# Designing an antibody Fv against a Croceibacterium cupin

The target is a cupin type-2 domain-containing protein from Croceibacterium, and the sequence used may be one domain of it.

Target: MAVFNKDIIAQTTKNTHWQKEVYYDEQCQIVMMHIEPGMDIGEETHEADQTTFFVSGEGQAVIDGSKTKVSENHLIVIPKGANHNIINKGDEPLKLFTIYSPPAEPEGVSFKTKEEAEEAEDD

Starting Fv: VH: EVQLLESGPGLVKPSQTLSLTCTVSGGSISSSNRRWSWIRQHPGKGLEWIGYISHRDITYYNPSLKSRVAMSVDTSKNQFSLTLSSVTAADTAVYYCARIGRYSKSAKIWGQGTLVTVSS VL: DIQMTQSPSSLSASVGDRVTIACRASQSIINRLNWYQQKPGKAPKLLIYAASRLQSGVPSRFSGSGSGTDFTLTISSVRPEDFATYFCQQGFSTPYTFGQGTKVDIK

Folding the sequences together gives this model.
Amino acid sequence: MAVFNKDIIAQTTKNTHWQKEVYYDEQCQIVMMHIEPGMDIGEETHEADQTTFFVSGEGQAVIDGSKTKVSENHLIVIPKGANHNIINKGDEPLKLFTIYSPPAEPEGVSFKTKEEAEEAEDD
Amino acid sequence: EVQLLESGPGLVKPSQTLSLTCTVSGGSISSSNRRWSWIRQHPGKGLEWIGYISHRDITYYNPSLKSRVAMSVDTSKNQFSLTLSSVTAADTAVYYCARIGRYSKSAKIWGQGTLVTVSS
Amino acid sequence: DIQMTQSPSSLSASVGDRVTIACRASQSIINRLNWYQQKPGKAPKLLIYAASRLQSGVPSRFSGSGSGTDFTLTISSVRPEDFATYFCQQGFSTPYTFGQGTKVDIK
């Protein structure tokens, strides 16, 4: 029986896509992200609990206005409906993966760059 | 083409509740992960963001208005709405509904605007 | 709240002039800065989003630059239809605040 079983640290470390899904089902979606220095994801809210694990880099999570430092090996849980942003505060890429419960992004989401994702965001 | 249209009374008495509805046409509120927003423009002043709502009733309000504002969405009618309680003359403004971008938070689509006057 | 300060509050220009409008944020907003044009009696119209990205259908004479706290809208050669009021707006953190506007008048 085949199950999803990946070295997610290795996969996220190698990832250069702004956003890339690695798993999707009706209850769970896993998405890797790569955030360039000086950039952020952008303020947003989701209909899902969002568990984010930071593989490398230094950043700041802003959750309903409360700021917290995030870095390698940190895990945060952002409850559904919380207004949040993740900001790269370091000089290296901030690499992370997020588990959405349930899915919060379109199935198969993949954007090589932040600009590509921003161009697609409204239309 | 997605279009937005505000509707509601143009005159509201002080201390009462202002109610506005935005009707979305040419697209579905429930078919996208977009934010549906109200923005107002006071006479002789600039623009003020009021809040947004998602199609699943996730809301965020300007703190200056939070105690008086409520927003709702009715996906079956493809509408979203604003109420603002305990109004005063300071709430006189042109009220716009808008769809804002997920990341940029830019208002790419605006309604035509509706003037609401708070007067006795 | 992040305060957005535009300068100048008004300016006069002749057709063909290069016009620049500055917008300063009270704290870093990275690149989350949008520019709008508004003509009397009409809703604002988005020109630039994410500091420098031109909205579809907006003439290429409009451009935006800047990051962090300091941003500029440029009209390379002003046309008669460009005489309007311009607003900047930050999309970094709620509430998404606007500048007080810059009125561009014909000289």

The site is strongly acidic, comprising the target loop from M39 to E47, nearby E105, and the C-terminal helix and tail around E118 to D122. Antibody residues are labelled heavy-chain or light-chain and numbered sequentially along each chain; unlabelled residues are the target's.

All structures and outcomes here are computed, with predictions rather than assays deciding each comparison. Each trial modifies the parent sequence, the best design so far.

## Trial 1: heavy-chain R56S and I58F

The predicted effect of heavy-chain R56S with I58F is neutral for binding. In CDR-H2, serine hydrogen-bonds to target E47, where arginine only packed. Phenylalanine keeps isoleucine's contact with E47 and G81 but loses T45. Neither change is kept.

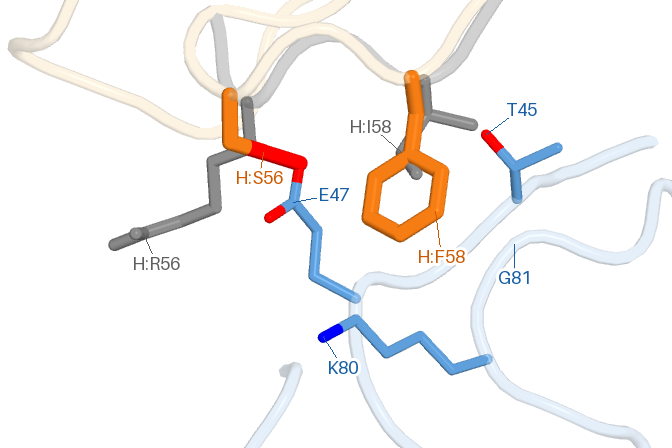
Heavy-chain R56S and I58F near target T45, E47 and G81, with old side chains gray, new ones orange and target residues blue. Only one of the repeated predictions is pictured each time, with dashes for its possible hydrogen bonds; a bond that most other predictions lack is treated as absent in the text.

## Trial 2: heavy-chain Y103R and K105Y

In the heavy-chain Y103R/K105Y variant, the modelled interaction is greatly weakened. The CDR-H3 arginine forms salt bridges with E44, E105 and E121, but loses the original tyrosine's packing on I41 and backbone bond to E121. The new tyrosine retains lysine's bond to the E43 backbone. Added charge pairing may be a poor substitute for the original ring's fit.

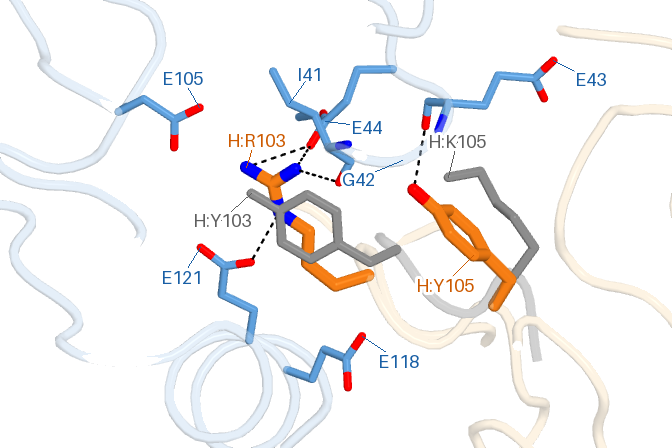
Heavy-chain Y103R and K105Y among target I41, E43, E44, E105 and E121.

## Trial 3: heavy-chain R102N and K105S, light-chain Y49F and F92W

Computed against the parent sequence, these four changes are strongly negative for binding. Originally, heavy-chain R102 pairs with E44 and E105, heavy-chain K105 bonds to the E43 backbone, light-chain Y49 grazes E119 and light-chain F92 rests on I87. The variant cannot be placed reliably, so there are no new contacts to explain the loss.

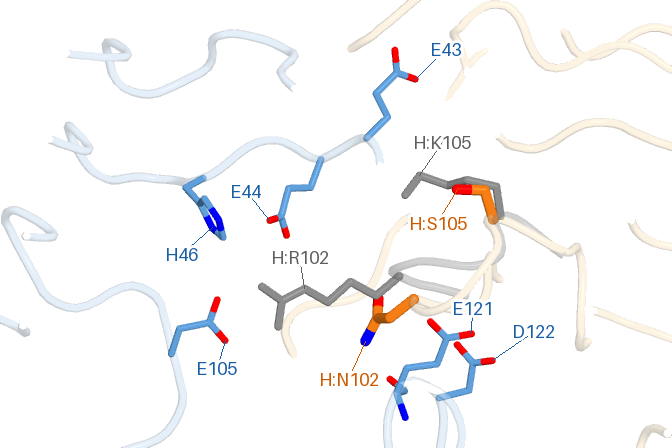
Heavy-chain R102N and K105S, overlaid on the earlier pose, near target E43, E44 and E105.

## Trial 4: heavy-chain S104R, light-chain F92M

Heavy-chain S104R with light-chain F92M has an unfavorable predicted effect on binding. Serine hydrogen-bonds to E121 through backbone and side chain, whereas arginine shifts to D122 and forms a salt bridge. Methionine packs against I87 as phenylalanine did. Losing the hold on E121 is a plausible cost, though the change is not isolated.

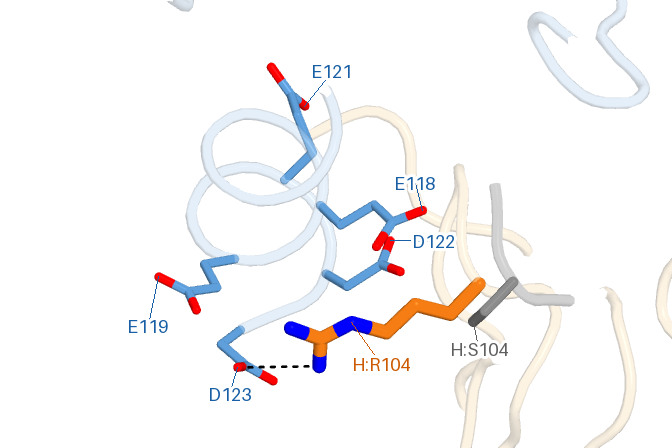
Heavy-chain S104R beside target E118, E121 and D122.

## Trial 5: heavy-chain R34Q, light-chain I30S, R53K and S93N

With these four changes, the predicted interaction is much weaker. Heavy-chain Q34 loses arginine's bonds to the E121 and D122 backbone. Light-chain S30 trades packing on M39 and D40 for a hydrogen bond to D40. Light-chain K53 retains the E119 salt bridge, and light-chain N93, like serine, only brushes E43. Either lost grip could contribute.

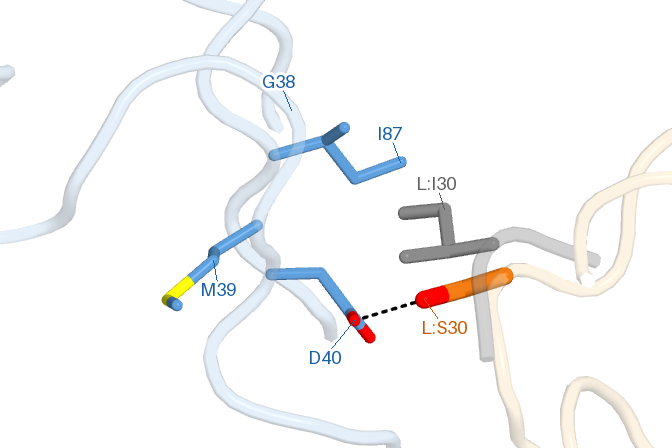
Light-chain I30S near target M39 and D40.

## Trial 6: heavy-chain I100S and R102I

Against the parent sequence, heavy-chain I100S with R102I is computed to leave binding about level. Heavy-chain position 100 has no stable target contact either way. The new isoleucine gives up the E44 and E105 salt bridges, and its backbone bonds to E121 instead of D122. Those salt bridges therefore seem dispensable here. The parent sequence stays.

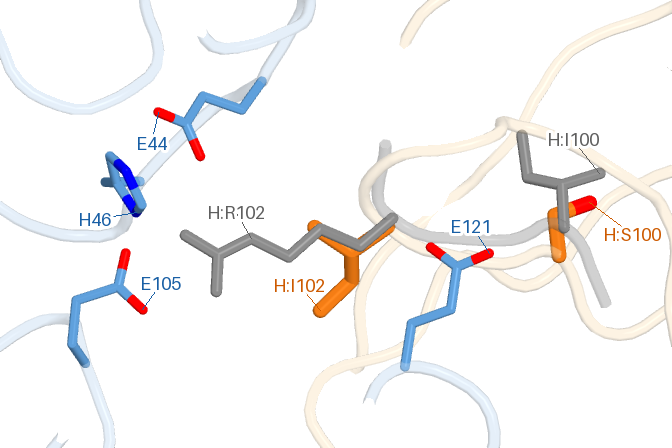
Heavy-chain R102I and I100S with target E44, E105 and E121.

## Trial 7: heavy-chain N33Y and S54Y

The predicted effect of heavy-chain N33Y with S54Y is neutral. Heavy-chain Y33 only skims the target around A104, much as asparagine did. Heavy-chain Y54 packs on T45, where serine merely grazed E47, but heavy-chain R35 loses a hydrogen bond to T45. The extra bulk seems to rearrange contacts without net gain and is not kept.

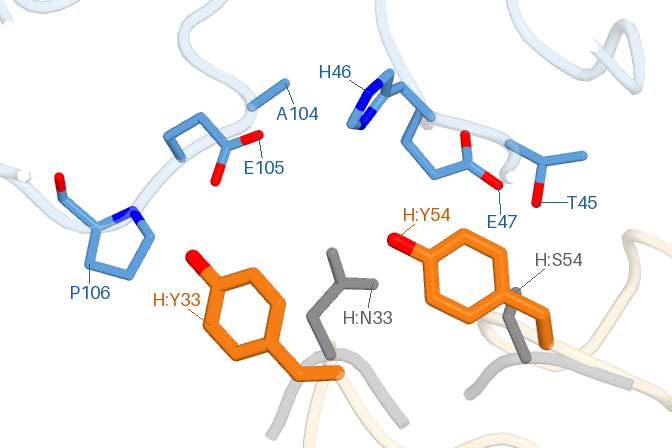
Heavy-chain N33Y and S54Y near target T45, E47, A104 and P106.

## Trial 8: heavy-chain Y60F, light-chain Y49L

In the heavy-chain Y60F, light-chain Y49L variant, the modelled interaction is preserved. Phenylalanine still touches N83, but loses the T45 contact and, lacking a hydroxyl, the bond to D64. The framework leucine drops tyrosine's faint contact with E119. These contacts appear to matter little, and the parent sequence stands.

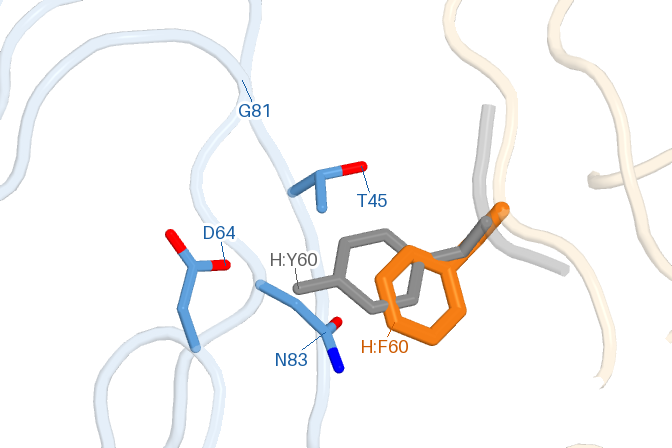
Heavy-chain Y60F with target T45, D64 and N83.

## Trial 9: heavy-chain K108R, light-chain S93H

For heavy-chain K108R with light-chain S93H, computed binding is flat relative to the parent sequence. Arginine keeps lysine's salt bridges with E121 and D122, suggesting that either cation serves. Histidine turns a glancing contact with E43 into a hydrogen bond, without evident benefit. Neither change advances.

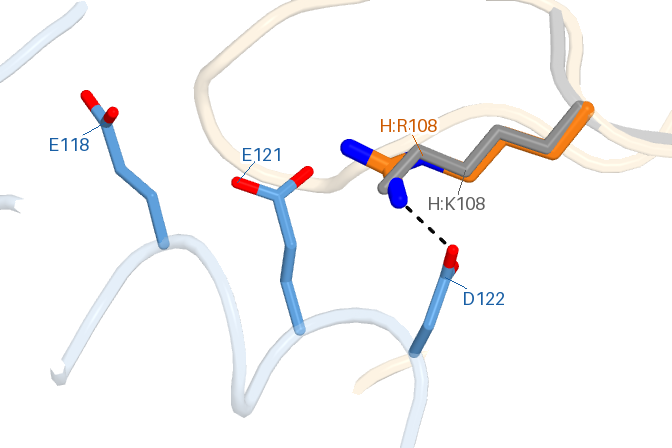
Heavy-chain K108R beside target E121 and D122.

## Trial 10: light-chain I30S, R53K, S93N and T94S

The predicted effect of these four light-chain changes is strongly unfavorable. Light-chain S30 loses the packing on M39 and D40, and light-chain K53 pairs with E118 instead of E119. Light-chain N93 remains marginal, while light-chain S94 keeps the backbone bond to E43. Light-chain F92 also leaves I87. As in trial 5, removing the isoleucine's nonpolar surface is a likely but unisolated cause.

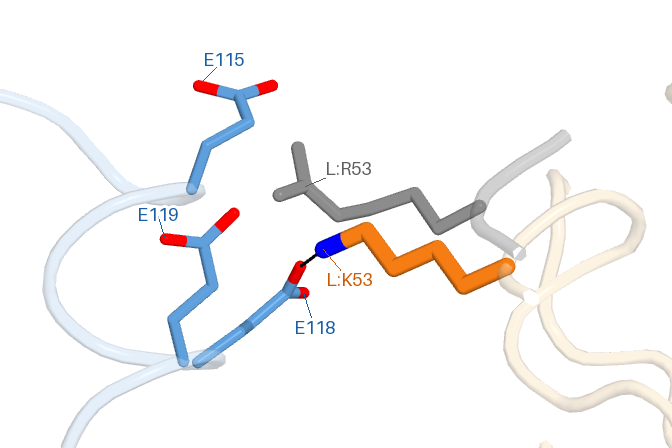
Light-chain R53K near target E115, E118 and E119.

## Trial 11: heavy-chain R99M and K105R

In the heavy-chain R99M/K105R variant, the predicted interaction is weakened. Methionine loses the original arginine's slight contact with D122 and D123. The new arginine keeps the E43 backbone bond and adds a salt bridge to E44. Removing a charge near the acidic tail may cost more than that gains, though bonds to T45 and D40 are also lost elsewhere.

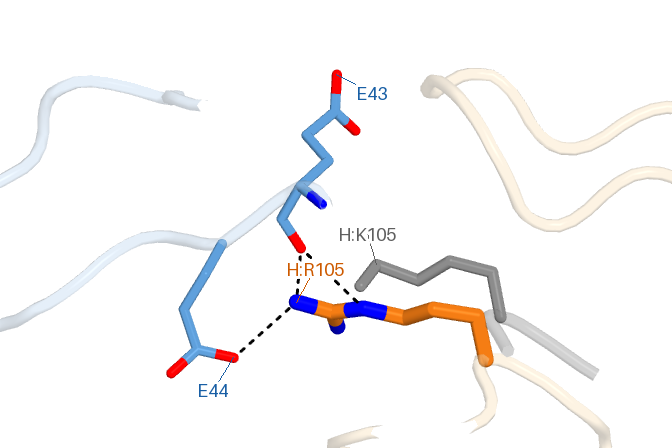
Heavy-chain K105R with target E43 and E44.

## Trial 12: heavy-chain N33S and Y103V

Compared with the parent sequence, heavy-chain N33S with Y103V is computed to be strongly negative for binding. Serine loses only a faint contact with A104. Valine keeps the backbone bond to E121 and touches K114 and E118, but no longer packs on I41 or E121. Together with trial 2, this suggests that the site needs tyrosine's broad ring.

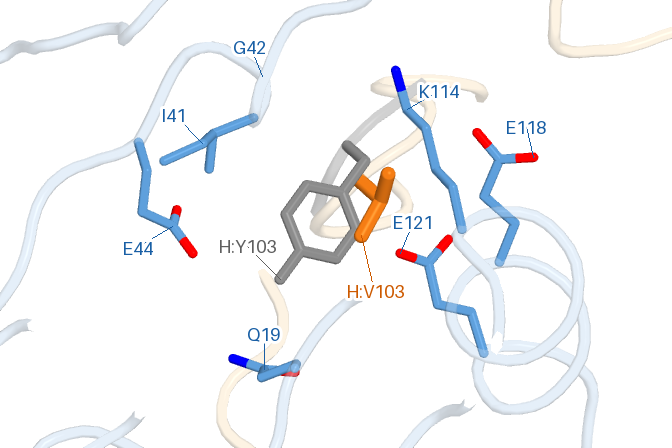
Heavy-chain Y103V among target I41, K114, E118 and E121.

## Trial 13: heavy-chain R56K, light-chain R32K

Heavy-chain R56K with light-chain R32K is predicted to be neutral for binding. Heavy-chain K56 packs on E47 as before. Light-chain K32 keeps the D40 salt bridge and still lies near the like-charged K114, but loses the E118 pairing and bonds to the D40 and I41 backbone. That wider network seems expendable. The parent sequence remains.

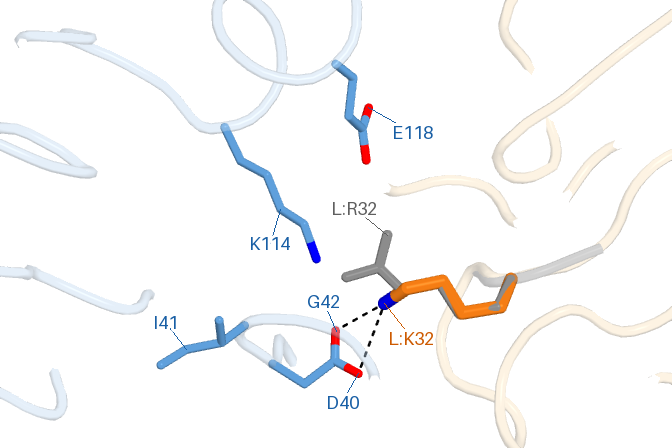
Light-chain R32K near target D40, I41, K114 and E118.

## Trial 14: heavy-chain K105L, light-chain R32Y

In the heavy-chain K105L, light-chain R32Y variant, the modelled interaction is strengthened. Tyrosine replaces arginine's salt bridges with hydrogen bonds to D40, K114 and the G42 backbone, and packs on D40 and G42. Removing the repulsion with K114 probably helps. Leucine gives up lysine's bond to the E43 backbone, which heavy-chain R35 takes over. Credit cannot be divided, and both changes enter the parent sequence.

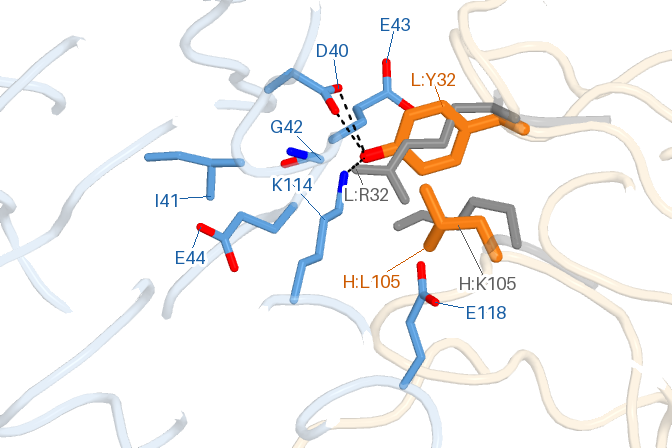
Light-chain R32Y and heavy-chain K105L with target D40, G42, E43 and K114.

## Trial 15: heavy-chain R34Y, light-chain T94S

Computed against the new parent sequence, heavy-chain R34Y with light-chain T94S is positive for binding. Tyrosine keeps arginine's bond to the E121 backbone, loses that to D123, and adds packing on E121, a reach glutamine lacked in trial 5. Serine retains hydrogen bonds to E43 but loses threonine's packing there and its bond to N83. The ring may supply the gain, although contacts with T45 and E47 also grow. Both changes carry forward.

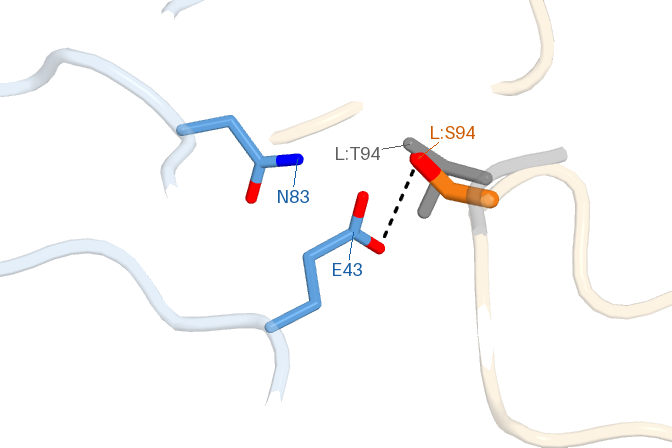
Light-chain T94S beside target E43 and N83.

## Trial 16: heavy-chain R102K, light-chain R53K

The predicted effect of heavy-chain R102K with light-chain R53K is neutral. Heavy-chain K102 preserves the E44 and E105 salt bridges and adds a backbone bond to E121. Light-chain K53 loses the E119 salt bridge and only grazes E115. This tolerance suggests that light-chain R53K alone does not explain trials 5 and 10. Neither change is adopted here.

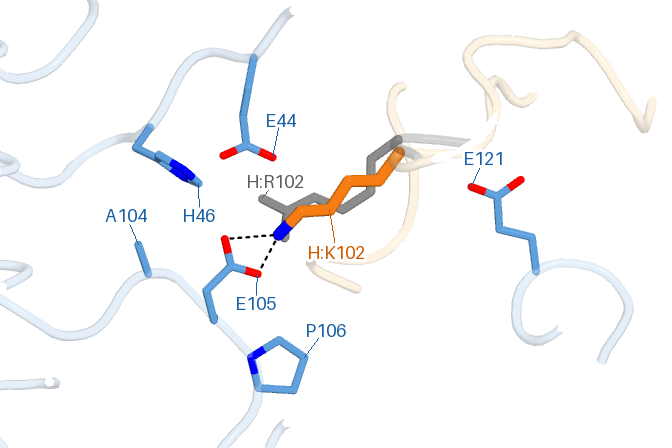
Heavy-chain R102K near target E44, E105 and E121.

## Trial 17: heavy-chain N33L, R56Q and R102K, light-chain Y32H

With these four changes, the predicted interaction is stronger. Heavy-chain L33 stays peripheral, heavy-chain Q56 gives up a salt bridge to E47, and heavy-chain K102 still pairs with E44 and E105. Light-chain H32 holds D40 but releases K114. These contacts do not explain the gain, which may come from new bonds of heavy-chain R99 and K108 to the E121 and E118 backbone, respectively. All four changes are kept.

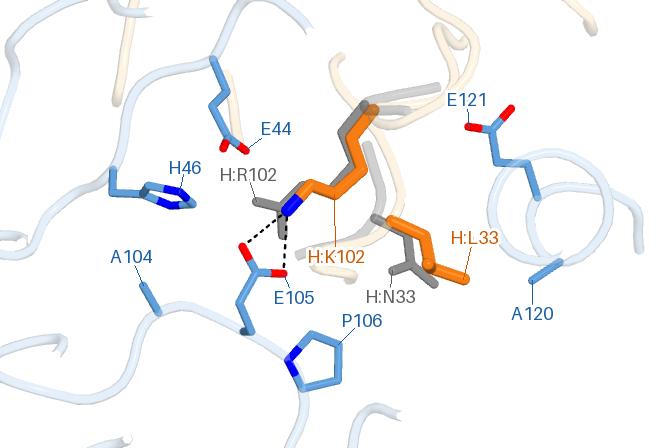
Heavy-chain R102K and N33L with target E44, E105, A120 and E121.

## The resulting design

The trial 17 variant is the best overall, with a confidently modelled interface and far better predicted binding than the start. It carries heavy-chain N33L, R34Y, R56Q, R102K and K105L, and light-chain R32H and T94S.

Final Fv: VH: EVQLLESGPGLVKPSQTLSLTCTVSGGSISSSLYRWSWIRQHPGKGLEWIGYISHQDITYYNPSLKSRVAMSVDTSKNQFSLTLSSVTAADTAVYYCARIGKYSLSAKIWGQGTLVTVSS VL: DIQMTQSPSSLSASVGDRVTIACRASQSIINHLNWYQQKPGKAPKLLIYAASRLQSGVPSRFSGSGSGTDFTLTISSVRPEDFATYFCQQGFSSPYTFGQGTKVDIK

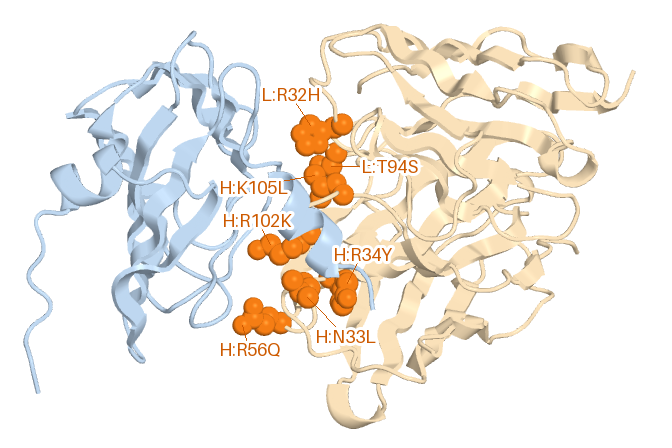
The final complex, with the target pale blue, the Fv pale orange and side chains that differ from the start as orange spheres.

## What this target wants

The predictions favor a close hold on the target's C-terminal helix, especially E121. Heavy-chain Y103 finally packs against W18, F111, A117, E118 and E121, supported by an aromatic at heavy-chain 34 and a small hydrogen-bonding residue at heavy-chain 104. Cations suit heavy-chain 99 and 108, facing the acidic tail.

Along the target loop, they favor nonpolar packing from light-chain I30 and a polar ring at light-chain 32 against D40, with hydroxyls at light-chain 94 and 96 for E43. Heavy-chain 56 and 102 tolerate several chemistries.

The models argue against replacing heavy-chain Y103, enlarging heavy-chain S104, removing the charge of heavy-chain R99 or shrinking light-chain I30, though each was tested only alongside other changes. Despite the site's acidity, extra salt bridges do not reliably improve predicted binding, and a cation beside target K114 seems best avoided.